# Side-chain substitutions in a nanobody against a bacterial sortase

This site on a bacterial sortase posed a problem of mixed chemistry. A helix, a strand and a loop placed nonpolar side chains beside charged ones. Burying nonpolar surface is generally favorable, but a polar group that loses its water needs a new partner.

Target sequence: MILYHGSNVEVRRPKLLKKQRQLDFGAGFYTTSDLNQAVRWAKRTSWRLGEPNSVVSVYELRDDQILDLRTLRFKIPDQGWLRFIVANRKGLPILDSWDLIIGPVANDLTASVIDLFLDGMYDEDEAIRRLLPQKLKDQITFKTNTAIQLLEWKEAILCE

Starting nanobody: EVQLLESGGGEVQPGGSLRLSCAASGFDFSWSHMSWYRQAPGKQREWVSVINLVLTTSYAESVKGRFTISRDNAKNTLYLQMSSLRAEDTAVYYCAKNGGGRREDIDYWGQGTLVTVKP

The predicted pose of the binder on its target:
């Protein structure tokens, strides 16, 4: 499969950084199968950092190599997905570990529902009821060096 | 006060099935990792299964495909469905609340329920 990573620089050799922003799937190297999503990530990163360039790095990951990875997959933005995001944002310890986490990317609509849940305005059933109908693109988060080493560099795309 | 009260143990023939329950109180069950352990006579207590707060599960190799852990967060109850039981499954089964991000980090133990698999 072809995977994209949006940043302000090209990333030929992805690695796990010791210091990372608190992200929905926790610390890791974040990719997507949707080029437009990666472009949005690149532009957001460049805006946040005050940098001029928006770059999408392109990788190949062979599907048969994924079979050897310990993978957590969320097919839809369900209860497990919501709980995983909330646990990561709150810094709660999550028992178990994975090489790869695959699941829906939060957008502006789902981020608002998650924020209202965190603020106590929605209970869990109400939050899930609002999340389940959403059609979201996947993100693929690489959690270990074993998983990252499977990424084969292909090219960089300069955006804007 | 934390309480973990197991039930559902008993005698069963080889190849039979049992369902264990654990009623939990005194903590935030819905946002806790929960485990089953067992201790056979003369042996150390061993891990059987875990269900984490994001509802994913893991099993000891010896029980994979035969045992199913589940939870009902509305009822604060942990379950272990055991099928295709064997003589080596004879043990006291314990419900446990995990404390941290490691399997062996256990905050609280139940009193246990005896499962006996007889020929």
């Amino acid at each position: 499969m072809i995977l994209y990573h949006g940043s302000n620089v090209e990333v030929r050799r992805p690695k796990l950084l010791k210091k990372q922003r608190q992200l929905d799937f926790g610390a890791g190297f974040y990719t997507t199968s949707d080029l437009n999503q990666a472009v949005r990530w690149a532009k957001r990163t460049s805006w946040r950092l005050g940098e001029p360039n928006s770059v999408v790095s392109v990788y190949e990951l062979r599907d048969d190599q994924i079979l050897d990875l310990r993978t957590l997959r969320f097919k839809i933005p369900d209860q497990g997905w919501l709980r995983f995001i909330v646990a990561n944002r709150k810094g709660l310890p999550i028992l178990d570990s994975w090489d790869l986490i695959i699941g829906p990317v939060a957008n502006d609509l789902t981020a608002s529902v998650i924020d209202l849940f965190l603020d106590g305005m929605y209970d869990e059933d109400e939050a899930i009821r609002r999340l389940l109908p959403q059609k979201l693109k996947d993100q693929i988060t690489f959690k270990t060096n074993t998983a990252i080493q499977l990424l084969e560099w292909k090219e960089a795309i300069l955006c804007e | 006060e934390v309480q973990l009260l197991e039930s559902g143990g008993g005698e069963v023939q080889p190849g039979g099935s049992l369902r264990l329950s654990c009623a939990a109180s005194g903590f935030d069950f819905s946002w806790s990792h929960m485990s089953w352990y067992r201790q056979a006579p003369g042996k150390q207590r061993e891990w059987v299964s875990v269900i984490n707060l994001v509802l994913t599960t893991s099993y000891a190799e010896s029980v994979k495909g035969r045992f199913t852990i589940s939870r009902d967060n509305a009822k604060n109850t942990l379950y272990l469905q055991m099928s295709s039981l064997r003589a080596e499954d004879t043990a006291v089964y314990y419900c446990a609340k995990n404390g941290g991000g490691r399997r062996e980090d256990i905050d609280y133990w139940g009193q246990g329920t005896l499962v006996t698999v007889k020929p």

All structures and binding effects described here came from computation, not experiment. Residues are numbered sequentially along each chain, without an antibody numbering scheme. Each design was built on and compared with the parent, meaning the best design up to that point.

## W31S

W31S was predicted to make the nanobody a looser binder than the parent. In CDR1, Trp31 had rested against the target's Arg83, Val86 and Phe117. The variant could not be placed reliably, so its contacts were unknown, but serine was probably too small to cover the surface that the indole ring had buried. Trp31 stayed.

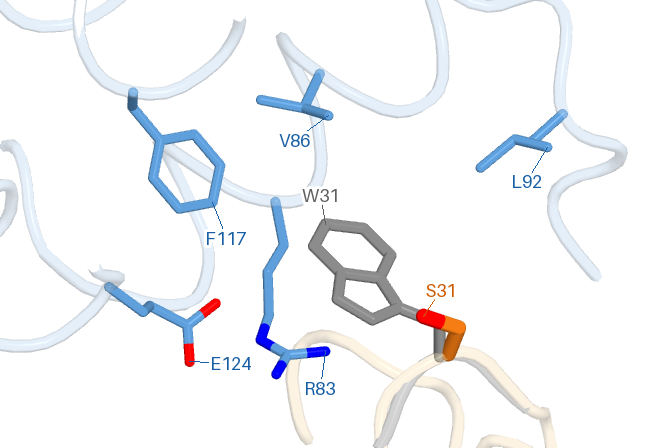
W31S laid onto the parent's pose, with the old side chain gray, the new one orange, and target residues including Arg83, Val86 and Phe117 blue. Dashes in these pictures mark polar contacts in a single prediction; some don't hold up in repeat predictions, and the text doesn't count them.

## H33F/G100L

Once H33F/G100L was made, the modelled interaction was undermined, and the pair was dropped. The binder's His33 had hydrogen-bonded to the backbone of target Pro93 and Leu95 while lying against Ile94 and Leu95. Gly100, in CDR3, had only grazed that loop.

No dependable pose emerged. Phenylalanine lacks histidine's hydrogen-bonding nitrogens, and leucine adds bulk and limits backbone freedom, so either substitution could have been responsible.

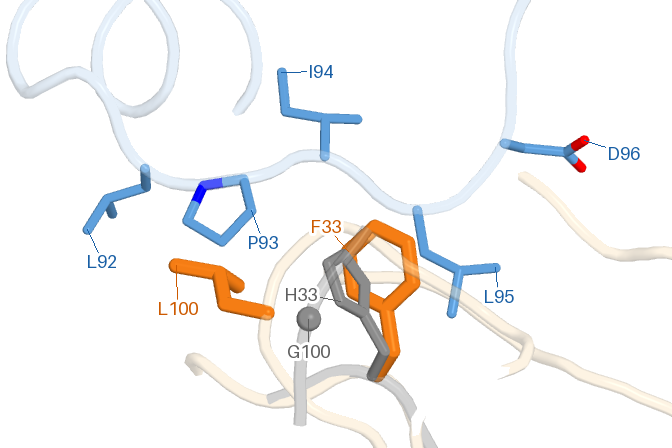
H33F/G100L laid onto the parent's pose, beside target residues Leu92 to Asp96.

## L53Y

L53Y amounted to a predicted loss for binding and was not kept. Leu53, in CDR2, had hydrogen-bonded to target Arg83 through its backbone. Tyrosine offers the same backbone groups, so that bond alone did not explain the result. The larger, more polar side chain may have fitted poorly, though its placement was uncertain.

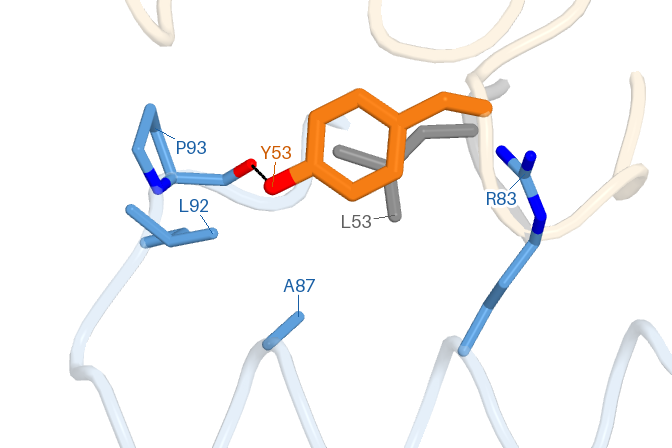
L53Y near target Arg83, Ala87, Leu92 and Pro93.

## S30N/L55G

For S30N/L55G, computed binding moved downward, and the parent stood. The binder's Ser30 had hydrogen-bonded to target Arg83 through both backbone and side chain, while its Leu55 had leaned on target Gln79. Asparagine could have disturbed the hydrogen-bond geometry, and glycine removed a packing side chain. The pose was unresolved, and the effects could not be separated.

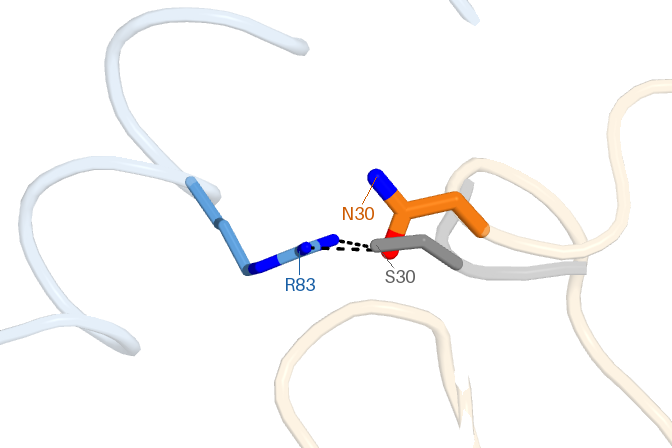
The S30N substitution beside target Arg83.

## S30T

Introducing S30T kept predicted affinity about where it was. Threonine retains a hydroxyl at the same distance from the backbone, so it might have preserved serine's bonding to target Arg83, although no reliable pose confirmed this. The parent kept Ser30.

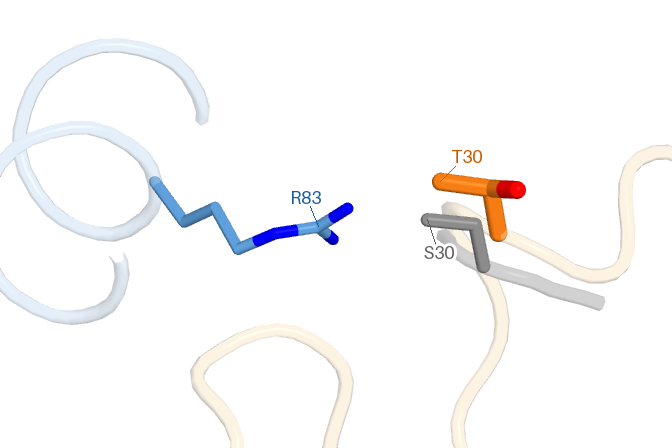
S30T beside target Arg83.

## H33V

H33V was expected to give a looser binder and was set aside. Valine's short hydrocarbon side chain cannot reproduce histidine's hydrogen bonds to the backbone of target Pro93 and Leu95. The variant's contacts were uncertain, but this lone substitution suggested that histidine's polarity, its reach or both mattered against the loop.

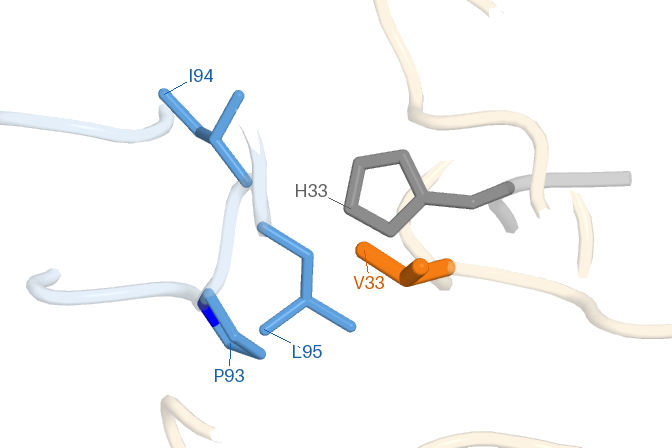
H33V with target Pro93, Ile94 and Leu95.

## V54I

Once V54I was made, the predicted interaction was greatly strengthened. In CDR2, Val54 had touched Arg83 and Phe84 on the target helix. Isoleucine kept those contacts and also reached target Ile94 and Trp98. Its extra carbon probably filled nonpolar space between helix and loop while preserving valine's branching near the backbone. This design became the parent.

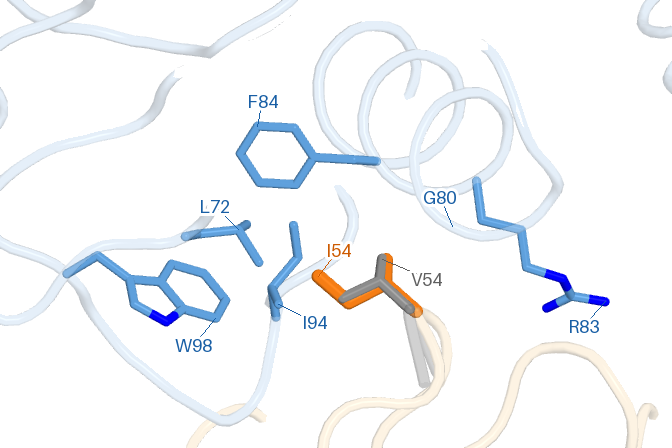
V54I among target Leu72, Arg83, Phe84, Ile94 and Trp98.

## R102K

R102K was essentially a non-event for predicted binding, and Arg102 stayed. At this CDR3 position, arginine and lysine both carried a positive charge and merely brushed target Leu95. The binder's Ile54 also lost its contact with target Ile94, which suggested that this particular contact was dispensable.

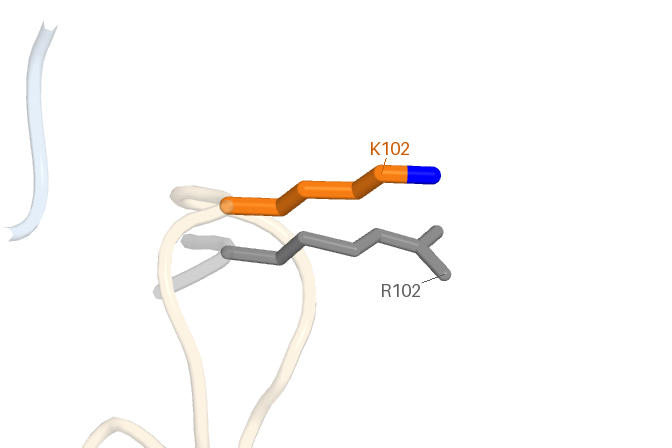
R102K, with no target residue near enough to be drawn.

## W31R

With W31R, computed binding went sharply downward, and the parent was retained. The variant had no trustworthy pose. Arginine is long, but it lacks the broad ring that had met target Arg83, Val86 and Phe117, and its charge may have been repelled by Arg83. Length alone seemed unable to replace tryptophan.

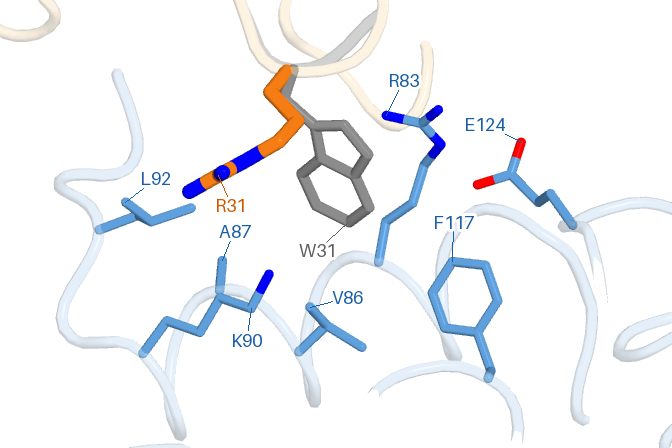
W31R laid onto the parent's pose, near target Arg83, Val86, Lys90 and Phe117.

## W31Q/R103W

Introducing W31Q/R103W lowered predicted affinity steeply, and neither substitution was kept. The binder again gave up the ring of Trp31, while a bulky indole replaced its Arg103, which had only skimmed target Leu95. The new contacts could not be established. The earlier results at position 31 made glutamine a plausible cause, but R103W could have contributed.

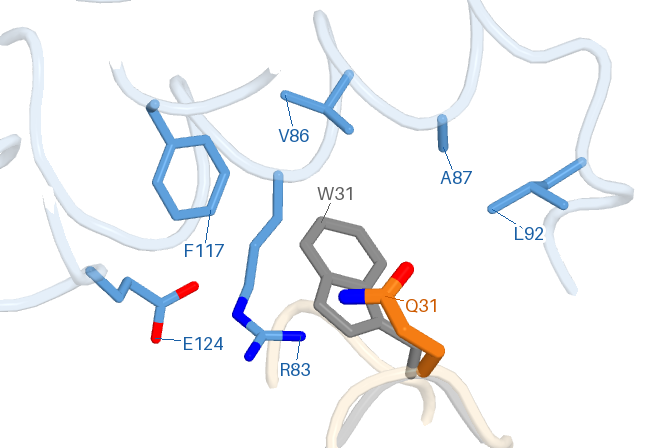
W31Q laid onto the parent's pose, near target Arg83, Val86, Leu92 and Phe117.

## L53F/I54L

L53F/I54L was predicted to make a much looser binder and was discarded. The parent's Leu53 backbone had bonded to target Arg83, and its Ile54 had nestled among target Arg83, Phe84, Ile94 and Trp98. Leucine matches isoleucine in size but branches farther out, which may have spoiled that fit. Phenylalanine may also have crowded position 53, as proposed for tyrosine. With the substitutions paired and the pose unsettled, both explanations remained open.

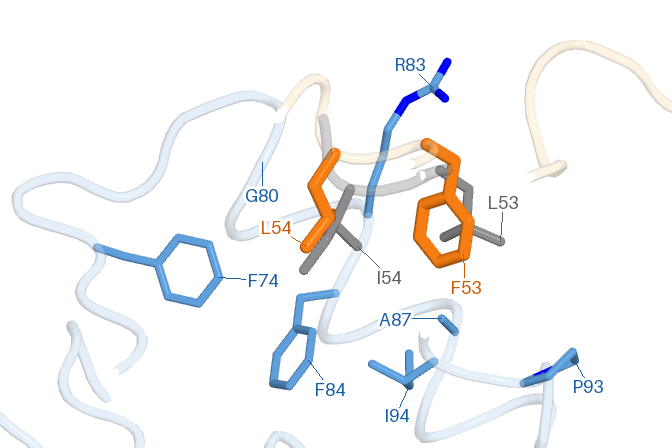
L53F/I54L among target Phe74, Arg83, Phe84, Ala87 and Ile94.

## T56Q/N98I

Once T56Q/N98I was made, the modelled interaction was strengthened. The binder's Thr56 had lightly touched target Leu72, Asp96 and Trp98, and Gln56 remained marginal, near Leu72 and Trp98. In CDR3, Ile98 lay against target Leu95 as Asn98 had, plausibly giving it a more suitable nonpolar partner.

The wider interface shifted too. The binder's Trp31, Leu53 and Ile54 gained contacts with target Leu92, Ala87 and Leu72, respectively. Its His33 lost packing against target Ile94, its Val50 eased away from target Leu95, and its Asn52 lost a hydrogen bond to that leucine's backbone. Neither substitution could be credited alone, and both passed into the new parent.

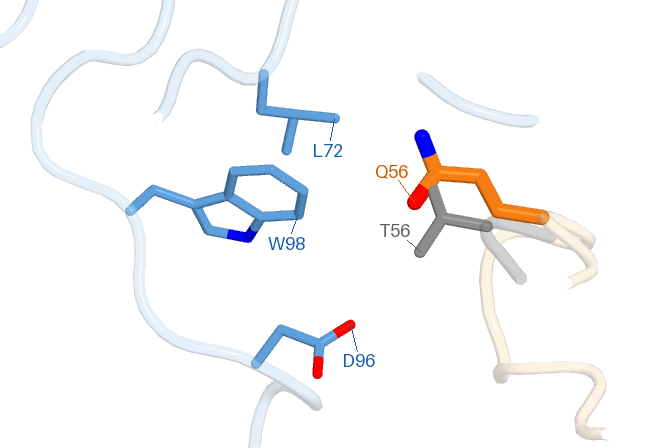
The T56Q substitution near target Leu72, Asp96 and Trp98.

## V50S

V50S came out as a loss for predicted binding, so Val50 stayed. Both side chains made only glancing contact with target Leu95, which explained little. Elsewhere, the binder's His33 regained target Ile94, but its Ile54 lost a contact with target Phe74, and its Gly101 lost a backbone-to-backbone hydrogen bond with target Asp96. Valine may therefore have supported the interface indirectly.

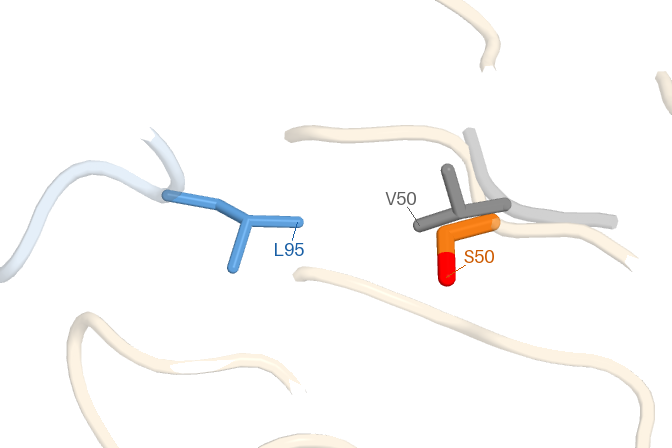
V50S beside target Leu95.

## R103Y/I106V

For R103Y/I106V, the direction of computed binding was downward, and the pair was not carried forward. In this parent, Arg103 lay along target Leu95 and formed a salt bridge with target Asp96. Neutral tyrosine lost the bridge and scarcely reached Leu95. Binder position 106 made no consistent target contact with either side chain.

The binder's His33 and Val50 gained packing against the target loop, while its Ile54 and Ile98 lost their contacts with target Phe74 and Leu95, respectively. The missing charge pair was a reasonable explanation, although an indirect effect of I106V could not be excluded.

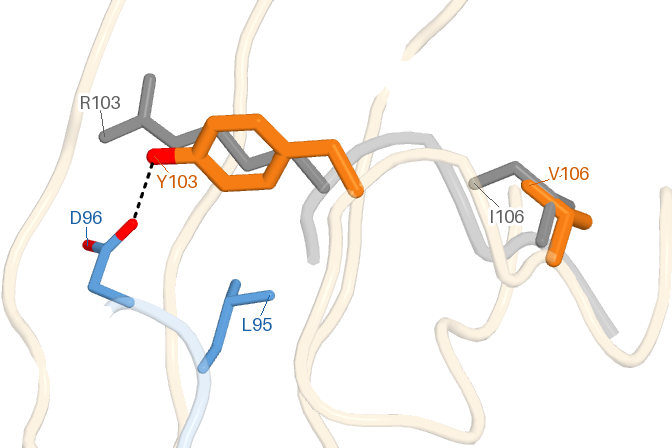
R103Y/I106V with target Leu95 and Asp96.

## L53D

Introducing L53D greatly lowered predicted affinity, and Leu53 was retained. Besides its backbone bond to target Arg83, this leucine now sat against target Ala87. The variant's placement was unreliable, but shielding a carboxylate from water beside alanine would probably be costly, even with an arginine nearby. Together with the aromatic variants, this suggested a preference for a medium-sized aliphatic side chain.

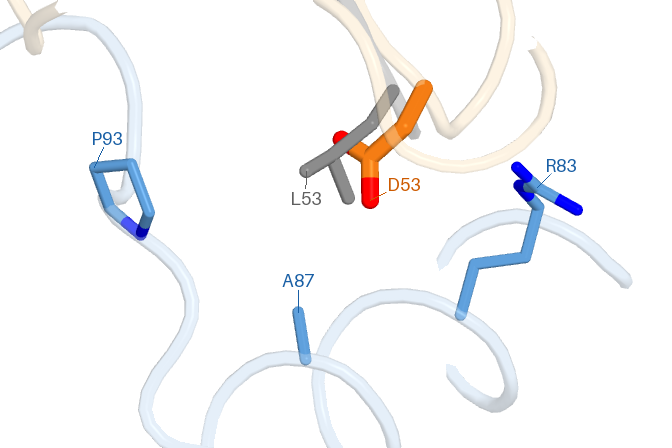
L53D laid onto the parent's pose, near target Arg83, Ala87 and Pro93.

## N52S

N52S was predicted to make the nanobody a tighter binder than the parent. Asn52, in CDR2, had already lost its hydrogen bond to the target backbone, and both it and serine simply rested against target Leu95. The smaller residue may have let its neighbors settle closer: the binder's His33, Val50 and Gln56 gained packing against target Ile94, Leu95 and Leu72, respectively, although its Leu53 lost target Ala87. The substitution was kept.

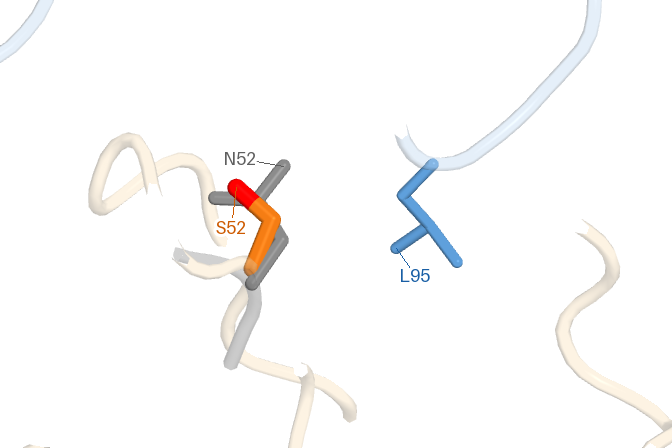
N52S beside target Leu95.

## N52S/V54I/T56Q/N98I

The best design overall carried N52S/V54I/T56Q/N98I. It was predicted to bind far better than the starting nanobody, and its interface was modelled with confidence.

Final sequence: EVQLLESGGGEVQPGGSLRLSCAASGFDFSWSHMSWYRQAPGKQREWVSVISLILQTSYAESVKGRFTISRDNAKNTLYLQMSSLRAEDTAVYYCAKIGGGRREDIDYWGQGTLVTVKP

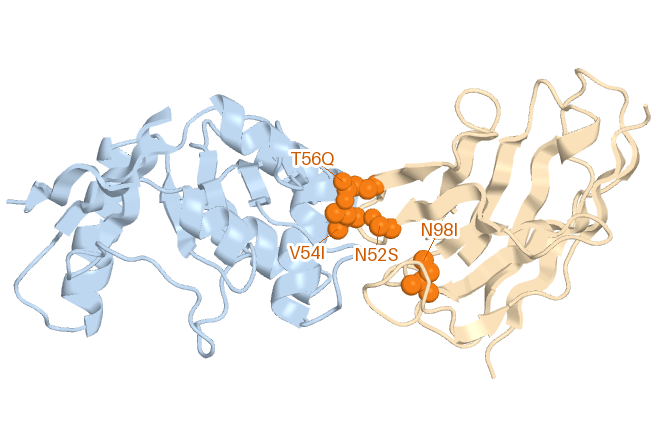
The whole final complex, with the target pale blue, the binder pale orange and the side chains of N52S/V54I/T56Q/N98I as orange spheres.

## What the predictions favored

Along the target helix, the predictions favored a broad aromatic ring at binder position 31, leucine at 53 and isoleucine at 54. In the final model, Ile54 met target Leu72, Phe74, Arg83 and Phe84. A small hydroxyl-bearing residue suited binder position 30, beside target Arg83.

Along the target loop, they favored a binder that surrounded Leu95 and paired with nearby polar groups. The binder's His33 and Gly101 bonded to the target backbone, and its Arg103 supplied a positive charge for target Asp96. Valine at 50 and a small serine at 52 suited the packing, while Gln56 and Ile98 were supported only as a pair.

The predictions argued against small or charged replacements for the binder's Trp31, nonpolar replacements for His33, aromatic or acidic residues at 53, and serine at 50. Changing the branching at 54 or removing the charge at 103 also looked risky, although both were tested only alongside other substitutions.